The target is a bacterial RNA polymerase sigma-70 region 2 domain-containing protein.

Target sequence: MSRGDEAAFRDLLARYRSTMYETAYAALLDPEQVDATVADAFAEARRTAAGFLDSLGSVSGWLTHLTRLCIAARRRSGRPAT

Starting antibody Fv, with its heavy (H:) and light (L:) chains each numbered sequentially: VH: QVQLQESGPGLVKPSETLSLTCTVSGGSISSGGYWWGWIRQPPGKGLEWIGSINRRGITYYNPSLKSRVTISVDTSKNQFSLKMNSMTAADTAVYYCARALLEFHDDPDSPPNFQWDYWGQGTLVTVSS VL: QSALTQPPSVSGAPGQRVAISCTGSSAIIEYGFGVHWYQQLPRTAPKLLIYGNSKRPSGVPDRFSGSQSGTSASLVITGLQPEDEADYFCQSFEFLQRRSVFGTGTKVTVL

Folding the sequences together gives this model.
């Protein structure tokens, strides 16, 4: 990933940060779990961005879906945020 | 509409490499959002996804097969291919190529799309000495 | 073991209703990429029957319907007809593992 691509990706995630927090906060009450979930979703968004660039539709939908998957992963494991 | 056709040898010797090609017509592999995959079915058994590729060469592989599978795409020929090393009798199956569209929706009640909407006819590959 | 489990077989008389379950984890069923269903007639390629849990492609009769609740999805065939005798597979995409997963398959027999 070039320097320009990384900067553009960071700008994209910053634009949608509040949407991801709203999604996590709607499902989780603990602020530390919310922070951890959004951090996990950002990391996964970086790992999957190349696949998303070859998808149709909504950036908001993509990032919301990733956040929901990370919520589900935390609930299934039973692990509290640390 | 979009049509997919598998081609390649129907007989492979044990330990050799299977090589299959899928030719796409009525649509373009260069179109964004589409993923192209290989799925196999041993006689009398269920469907097993092998792997998927998009126009940019991004690949997803079945973890149980990943060590011996390579999928590639040639957008200029409108083709994608499968190579599978170290074939054994357990790899005898009908091999299908297929297309899926990856789509994320604004509506939170609509799950993302990533279903296999078009399939080739399948080609039987037998592994026998 | 497959991440998506289906009963091996179901049967019904013509005109009856049959249901096929597809169960898995919350990550693949509840929060996944929708559950999709395929009909495979003998010696033919699978054909997409239901996608996104409940949507029918053009040309699929409305006696086929799908739904999802919790960690289970269901395909329902009402007004069962002899031509519905086939194998049926559910499928979804497990995004965090980046894999497409097919269910174990269900043979529908029309009595």
């Amino acid at each position: 990933m070039s320097r320009g691509d990384e900067a553009a990706f960071r700008d994209l995630l910053a634009r949608y940060r509040s949407t991801m927090y709203e999604t996590a906060y709607a499902a989780l009450l603990d602020p530390e779990q919310v922070d951890a979930t959004v951090a996990d979703a950002f990391a996964e968004a970086r790992r999957t961005a190349a696949g998303f660039l070859d998808s149709l539709g909504s950036v908001s939908g993509w990032l919301t879906h990733l956040t929901r998957l990370c919520i589900a992963a935390r609930r299934r494991s039973g692990r509290p945020a640390t | 509409q979009v049509q997919l056709q598998e081609s390649g040898p129907g007989l492979v010797k044990p330990s050799e490499t299977l090589s299959l090609t899928c030719t796409v017509s009525g649509g373009s592999i260069s179109s964004g959002g589409y993923w192209w995959g290989w799925i196999r079915q041993p006689p009398g058994k269920g469907l097993e996804w092998i792997g998927s590729i998009n126009r940019r060469g991004i690949t997803y592989y079945n973890p149980s097969l990943k060590s011996r599978v390579t999928i590639s795409v040639d957008t200029s020929k409108n083709q994608f291919s499968l190579k599978m090393n170290s074939m054994t009798a357990a790899d005898t199956a009908v091999y299908y190529c297929a297309r899926a569209l990856l789509e994320f929706h604004d509506d939170p009640d609509s799950p993302p799309n990533f279903q296999w909407d078009y399939w080739g006819q399948g080609t039987l590959v037998t592994v026998s000495s | 073991q497959s991440a998506l489990t289906q009963p091996p077989s179901v049967s019904g008389a013509p005109g009856q209703r049959v249901a096929i379950s597809c169960t898995g984890s919350s990550a693949i069923i509840e929060y996944g990429f929708g559950v999709h269903w395929y009909q495979q007639l003998p010696r033919t390629a699978p054909k997409l029957l239901i996608y996104g849990n409940s949507k029918r492609p053009s040309g699929v009769p409305d006696r086929f319907s799908g739904s999802q609740s919790g960690t289970s999805a269901s395909l329902v065939i009402t007004g069962l007809q002899p031509e519905d005798e086939a194998d049926y597979f559910c499928q979804s995409f497990e995004f965090l593992q980046r894999r497409s997963v097919f269910g174990t398959g269900t043979k529908v027999t029309v009595l």

All structures and binding outcomes here are computed predictions, not laboratory measurements.

What does H:G33→P do in CDR-H1?

Predicted binding hardly changes, so the starting design stays. Glycine forms a backbone hydrogen bond with target D54, whereas proline rests against D54, S55 and L56. The added packing may simply offset the lost bond.

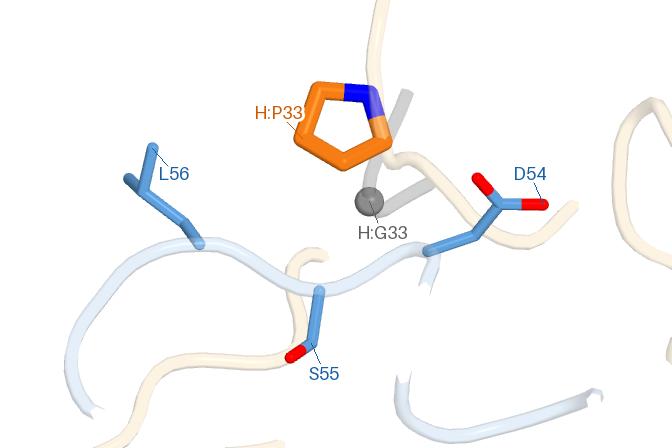
H:G33→P beside target D54, S55 and L56, with the old side chain gray, the new one orange and target residues blue. These views use one predicted model apiece and draw its polar contacts as dashes; the text counts only contacts that most of the models share.

How does H:E103→Y fare in CDR-H3?

The predicted effect is neutral, and the swap is set aside. Tyrosine keeps glutamate's contact with target L56 and extends to G57, while L:Y31 picks up target L69. The broader contact brings no evident advantage.

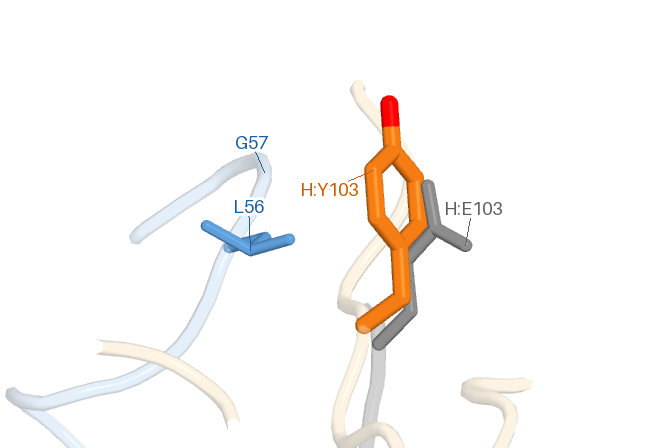
H:E103→Y with target L56 and G57.

What follows from H:G33→V + H:F104→Y + L:Y31→A?

This candidate is predicted to bind much like the start and is not kept. H:V33 trades the backbone bond to target D54 for packing on S55 and L56. In CDR-H3, H:Y104 adds target H65 but loses a backbone bond to S58. In CDR-L1, the small L:A31 only grazes target H65 and A72, which tyrosine engaged. Gains and losses may cancel.

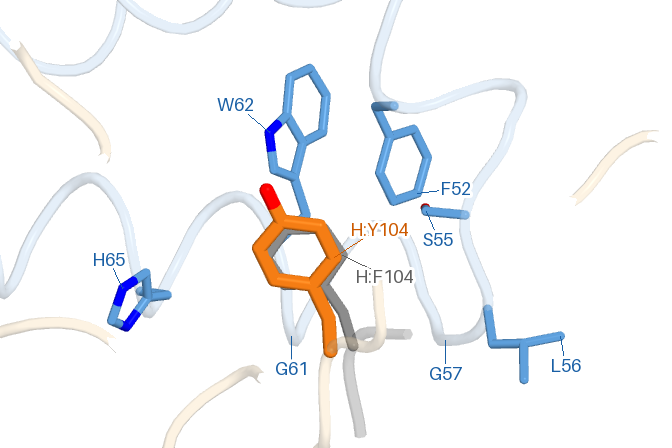
H:F104→Y among target F52, W62 and H65.

What happens with H:Y34→L + H:L102→A + L:G32→N?

The predicted effect is strongly negative, so the start stands. Beforehand, H:L102 lies against target S55 and bonds to the L56 backbone, while H:Y34 and L:G32 merely brush target D54 and H65, respectively. The altered antibody cannot be placed reliably on the target, so contacts cannot show which swap is responsible.

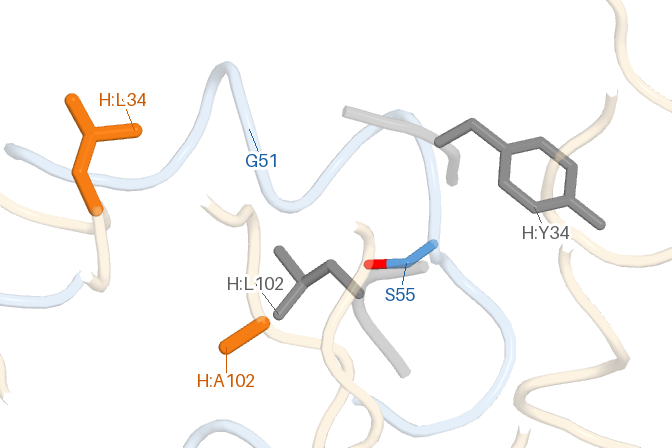
H:L102→A and H:Y34→L with target G51 and S55.

Does H:E103→L make a difference?

Predicted binding stays level, and the swap is dropped. Leucine touches target L56 just as glutamate does, suggesting that this contact has no particular need for a hydrophobic side chain.

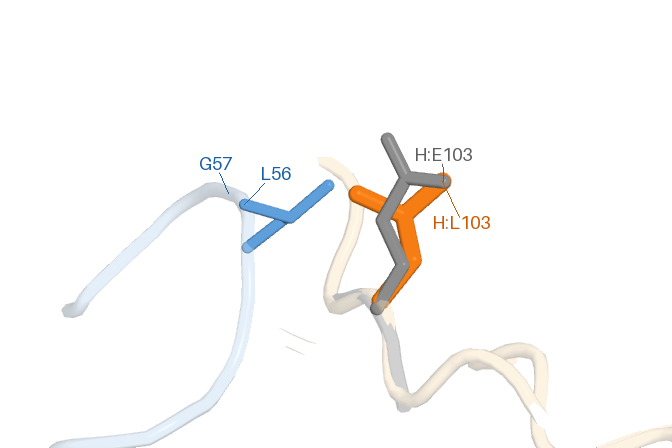
H:E103→L near target L56 and G57.

What about H:E103→D?

The predicted effect is again neutral, leaving the start in place. The shorter acid still meets target L56, although H:F104 loses contact with target G61 and L:F33 with target H65. This position appears tolerant of both size and charge.

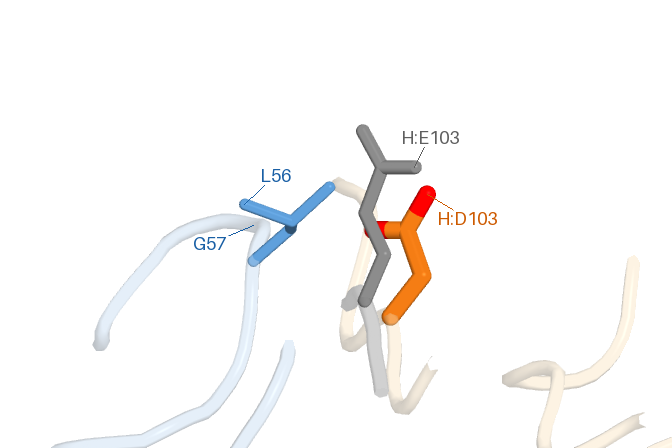
H:E103→D alongside target L56 and G57.

How does H:L101→I + H:F104→L + L:F95→M compare with the start?

It comes out about even in predicted binding and is not adopted. H:I101 largely withdraws from target L56. H:L104 retains the backbone bonds to target L56 and S58 but loses F52 and G61. In CDR-L3, L:M95 exchanges target E44 for F52, which H:Y60 now also touches. These new contacts may compensate for the lost ones.

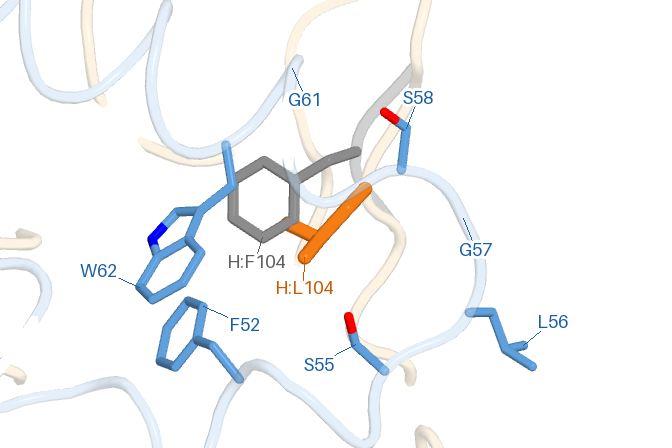
H:F104→L amid target F52, L56, S58 and W62.

What does L:L96→F do in CDR-L3?

It is predicted to improve binding, and this candidate becomes the best design so far. Leucine packs against target E44, while phenylalanine also reaches L69 and A73. The larger ring probably covers this nonpolar helical surface more fully. Elsewhere, H:I58 gains target G51 and H:Y60 gains target F52.

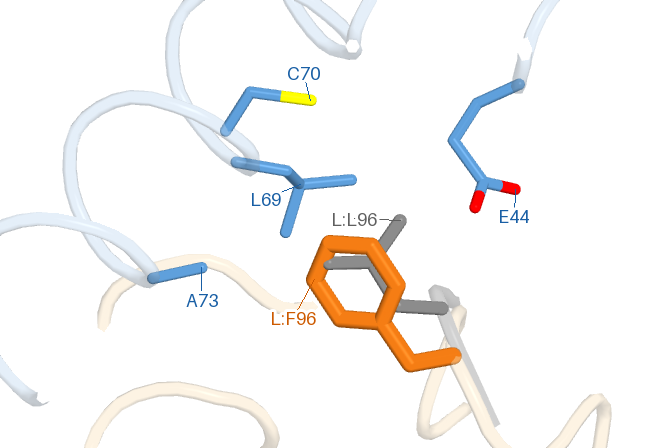
L:L96→F with target E44, L69, C70 and A73.

On that background, what comes of H:G33→P + H:E103→Y + L:Y31→D?

The predicted effect is positive, and all three swaps carry forward. H:P33 replaces a hydrogen bond to target D54 with packing along D54, S55 and L56, and H:Y103 adds target G57. L:D31 gives up tyrosine's contacts with target H65 and A72 for a salt bridge to R76. That charge pairing is a plausible explanation, since each heavy-chain swap is neutral on the starting design, but no candidate isolates it.

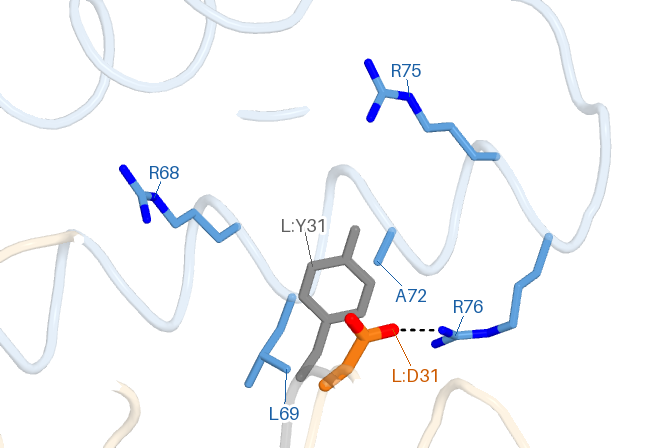
L:Y31→D near target L69, A72 and R76.

How does H:N54→L play out in CDR-H2?

Predicted binding is essentially unchanged, so asparagine stays. It only skims target A50, G51 and D54, whereas leucine settles against G51. However, H:I58 loses that same target residue and H:D109 loses its salt bridge to target R68, perhaps cancelling any benefit.

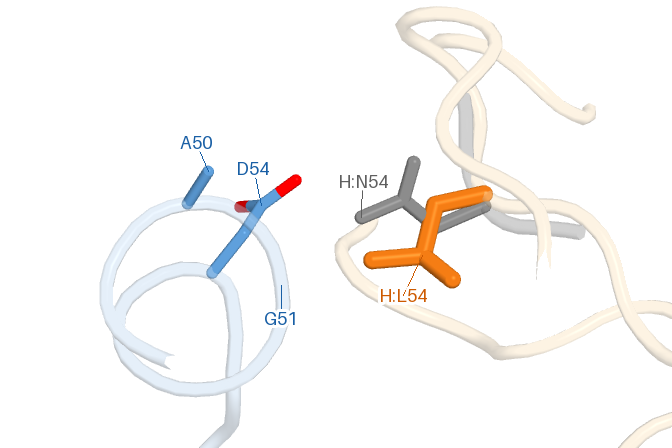
H:N54→L beside target A50, G51 and D54.

What is the effect of L:F95→M alone?

The swap is predicted to impair binding and is rejected. Both side chains touch target E44, T48, F52, L66 and L69, so the contacts do not explain the drop. A rigid ring may fill this largely hydrophobic site better than flexible methionine. The earlier neutral candidate containing this swap has different residues elsewhere, which could mask the cost.

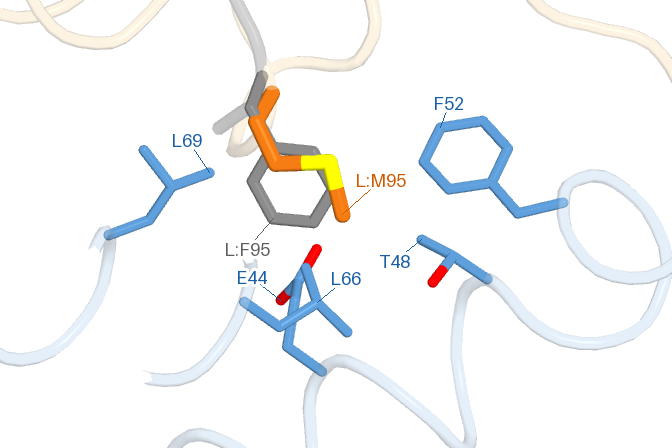
L:F95→M among target E44, T48, F52, L66 and L69.

Where does H:R55→S in CDR-H2 lead?

Binding is predicted to improve, and serine joins the best design so far. Arginine's salt bridge to target D54 disappears, and serine makes no lasting contact, but neighboring H:R56 takes over the bridge. H:L102 and H:F104 also gain backbone hydrogen bonds with target S55, while H:P33 and H:L101 shed some packing. Removing one of the adjacent arginines may let the loops settle more favorably.

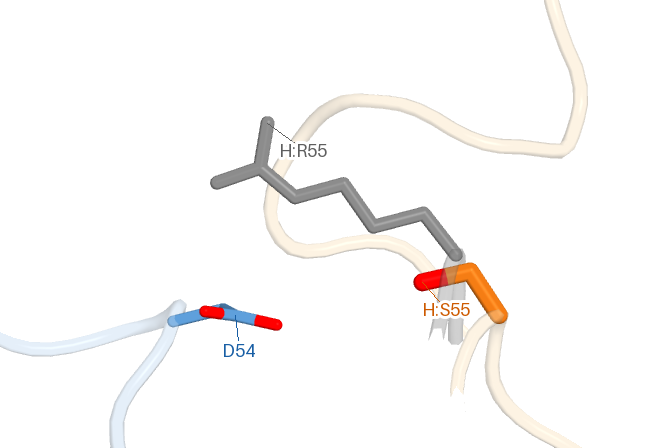
H:R55→S with target D54.

What does H:P112→W bring to CDR-H3?

Its predicted effect is negative, so proline remains. Tryptophan preserves the packing against target H65, adds a hydrogen bond to it and reaches L69. Meanwhile, H:F104 loses target H65 and H:P108 loses target T64. The bulky ring, or the loss of proline's rigidity, may disturb the rest of the loop.

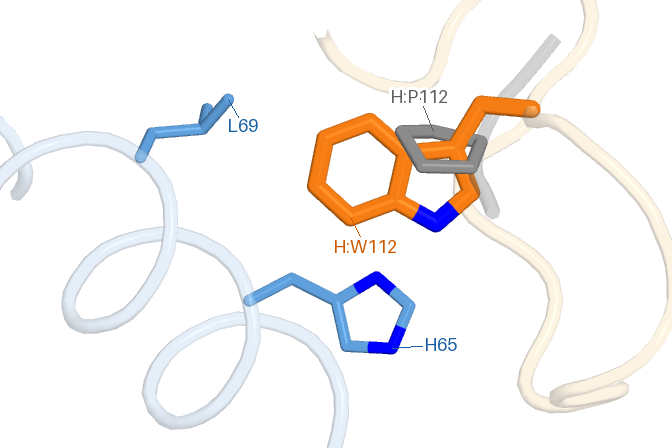
H:P112→W next to target H65 and L69.

How does H:F104→Y fare by itself?

It is predicted to impair binding severely and is discarded. Tyrosine still meets target F52 and W62, but loses H65, and its backbone bonds shift from S55 and G57 to L56 and S58. Both H:Y60 and H:L102 lose target F52. The added hydroxyl may fit poorly in the loop's present arrangement. Because the same swap appears in an earlier neutral combination, its cost seems to depend on context.

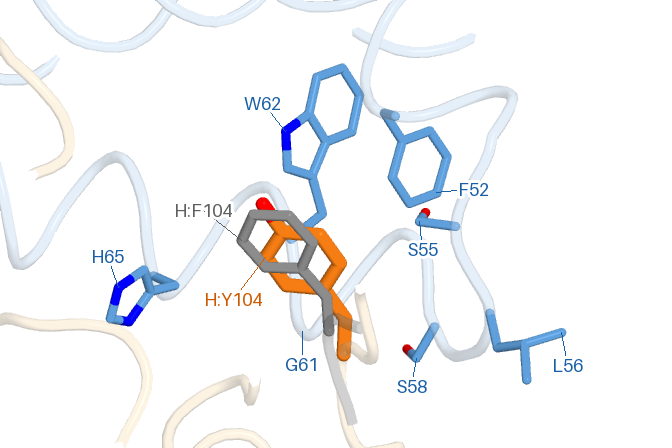
H:F104→Y with target F52, L56, S58, W62 and H65.

What results from L:F95→V?

The predicted effect is sharply negative, and phenylalanine is retained. Where the ring spans target E44, T48, F52, L66 and L69, valine reaches only L69, which L:F33 now loses. Valine is probably too short to fill the site.

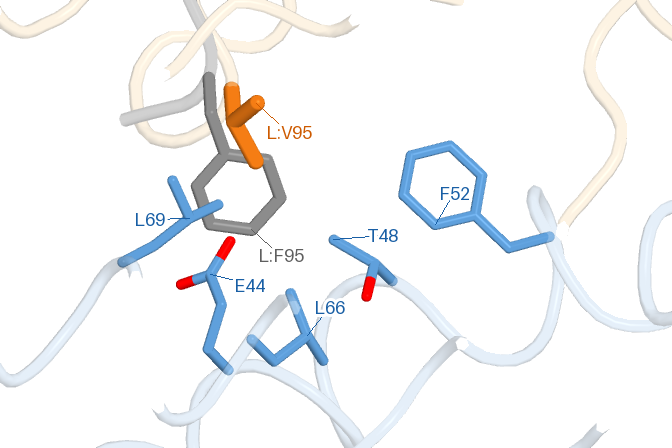
L:F95→V amid target E44, T48, F52, L66 and L69.

What happens with H:R56→K + L:S26→G + L:F33→L?

Together they are predicted to impair binding greatly, and none is kept. H:K56 preserves the salt bridge to target D54, and L:G26 still bonds to target R76, now through its backbone. L:L33 keeps target F52 but exchanges L69 for H65. In CDR-H3, backbone bonds to target S55 and G57 give way to bonding with S58. That shift may matter, but no single swap can be blamed.

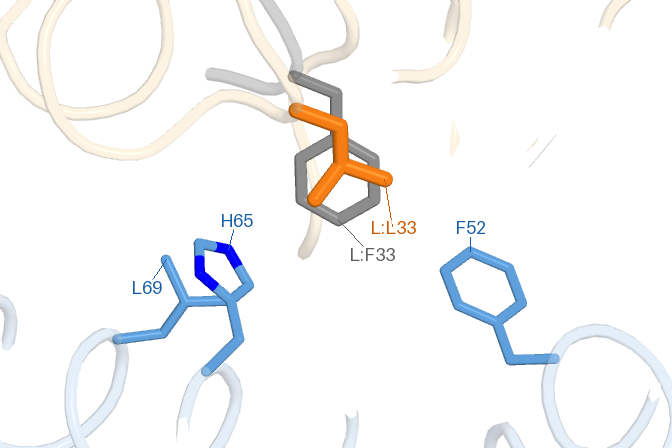
L:F33→L beside target F52, H65 and L69.

The best design overall carries H:G33→P + H:R55→S + H:E103→Y + L:Y31→D + L:L96→F and is predicted to bind far better than the start.

Its sequence: VH: QVQLQESGPGLVKPSETLSLTCTVSGGSISSGPYWWGWIRQPPGKGLEWIGSINSRGITYYNPSLKSRVTISVDTSKNQFSLKMNSMTAADTAVYYCARALLYFHDDPDSPPNFQWDYWGQGTLVTVSS VL: QSALTQPPSVSGAPGQRVAISCTGSSAIIEDGFGVHWYQQLPRTAPKLLIYGNSKRPSGVPDRFSGSQSGTSASLVITGLQPEDEADYFCQSFEFFQRRSVFGTGTKVTVL

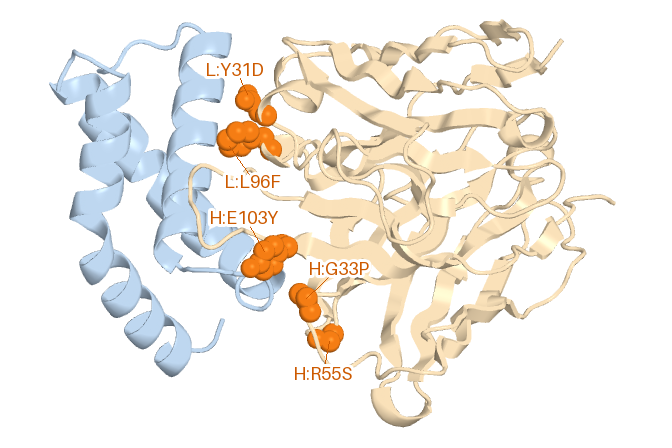
The final complex, with the target pale blue, the binder pale orange and side chains that differ from the start as orange spheres.

Against this target, the predictions favor aromatic packing on the hydrophobic helical surface. L:F95 spans target T48, F52, L66 and L69, L:F96 reaches target L69, C70 and A73, and H:F104 lies against target F52, W62 and H65. Phenylalanine is the preferred residue tested at each, with H:Y60 and L:F33 adding further rings around target F52.

Polar contacts complete the modelled interface. H:L102, H:F104 and H:D106 make backbone hydrogen bonds along the target's S55–S58 loop. Opposite charges pair H:R56 with target D54, H:D109 with target R68, L:D31 with target R76 and L:R98 with target E44. Serine is favored over arginine at H:55 and proline over tryptophan at H:112, while H:33, H:54 and H:103 tolerate the alternatives tried.

In the final setting, the predictions argue against methionine or valine at L:95 and tyrosine at H:104. The combinations containing H:L102→A and L:F33→L are also best avoided, although those swaps are untested alone. A new contact is worth judging alongside whatever it displaces nearby.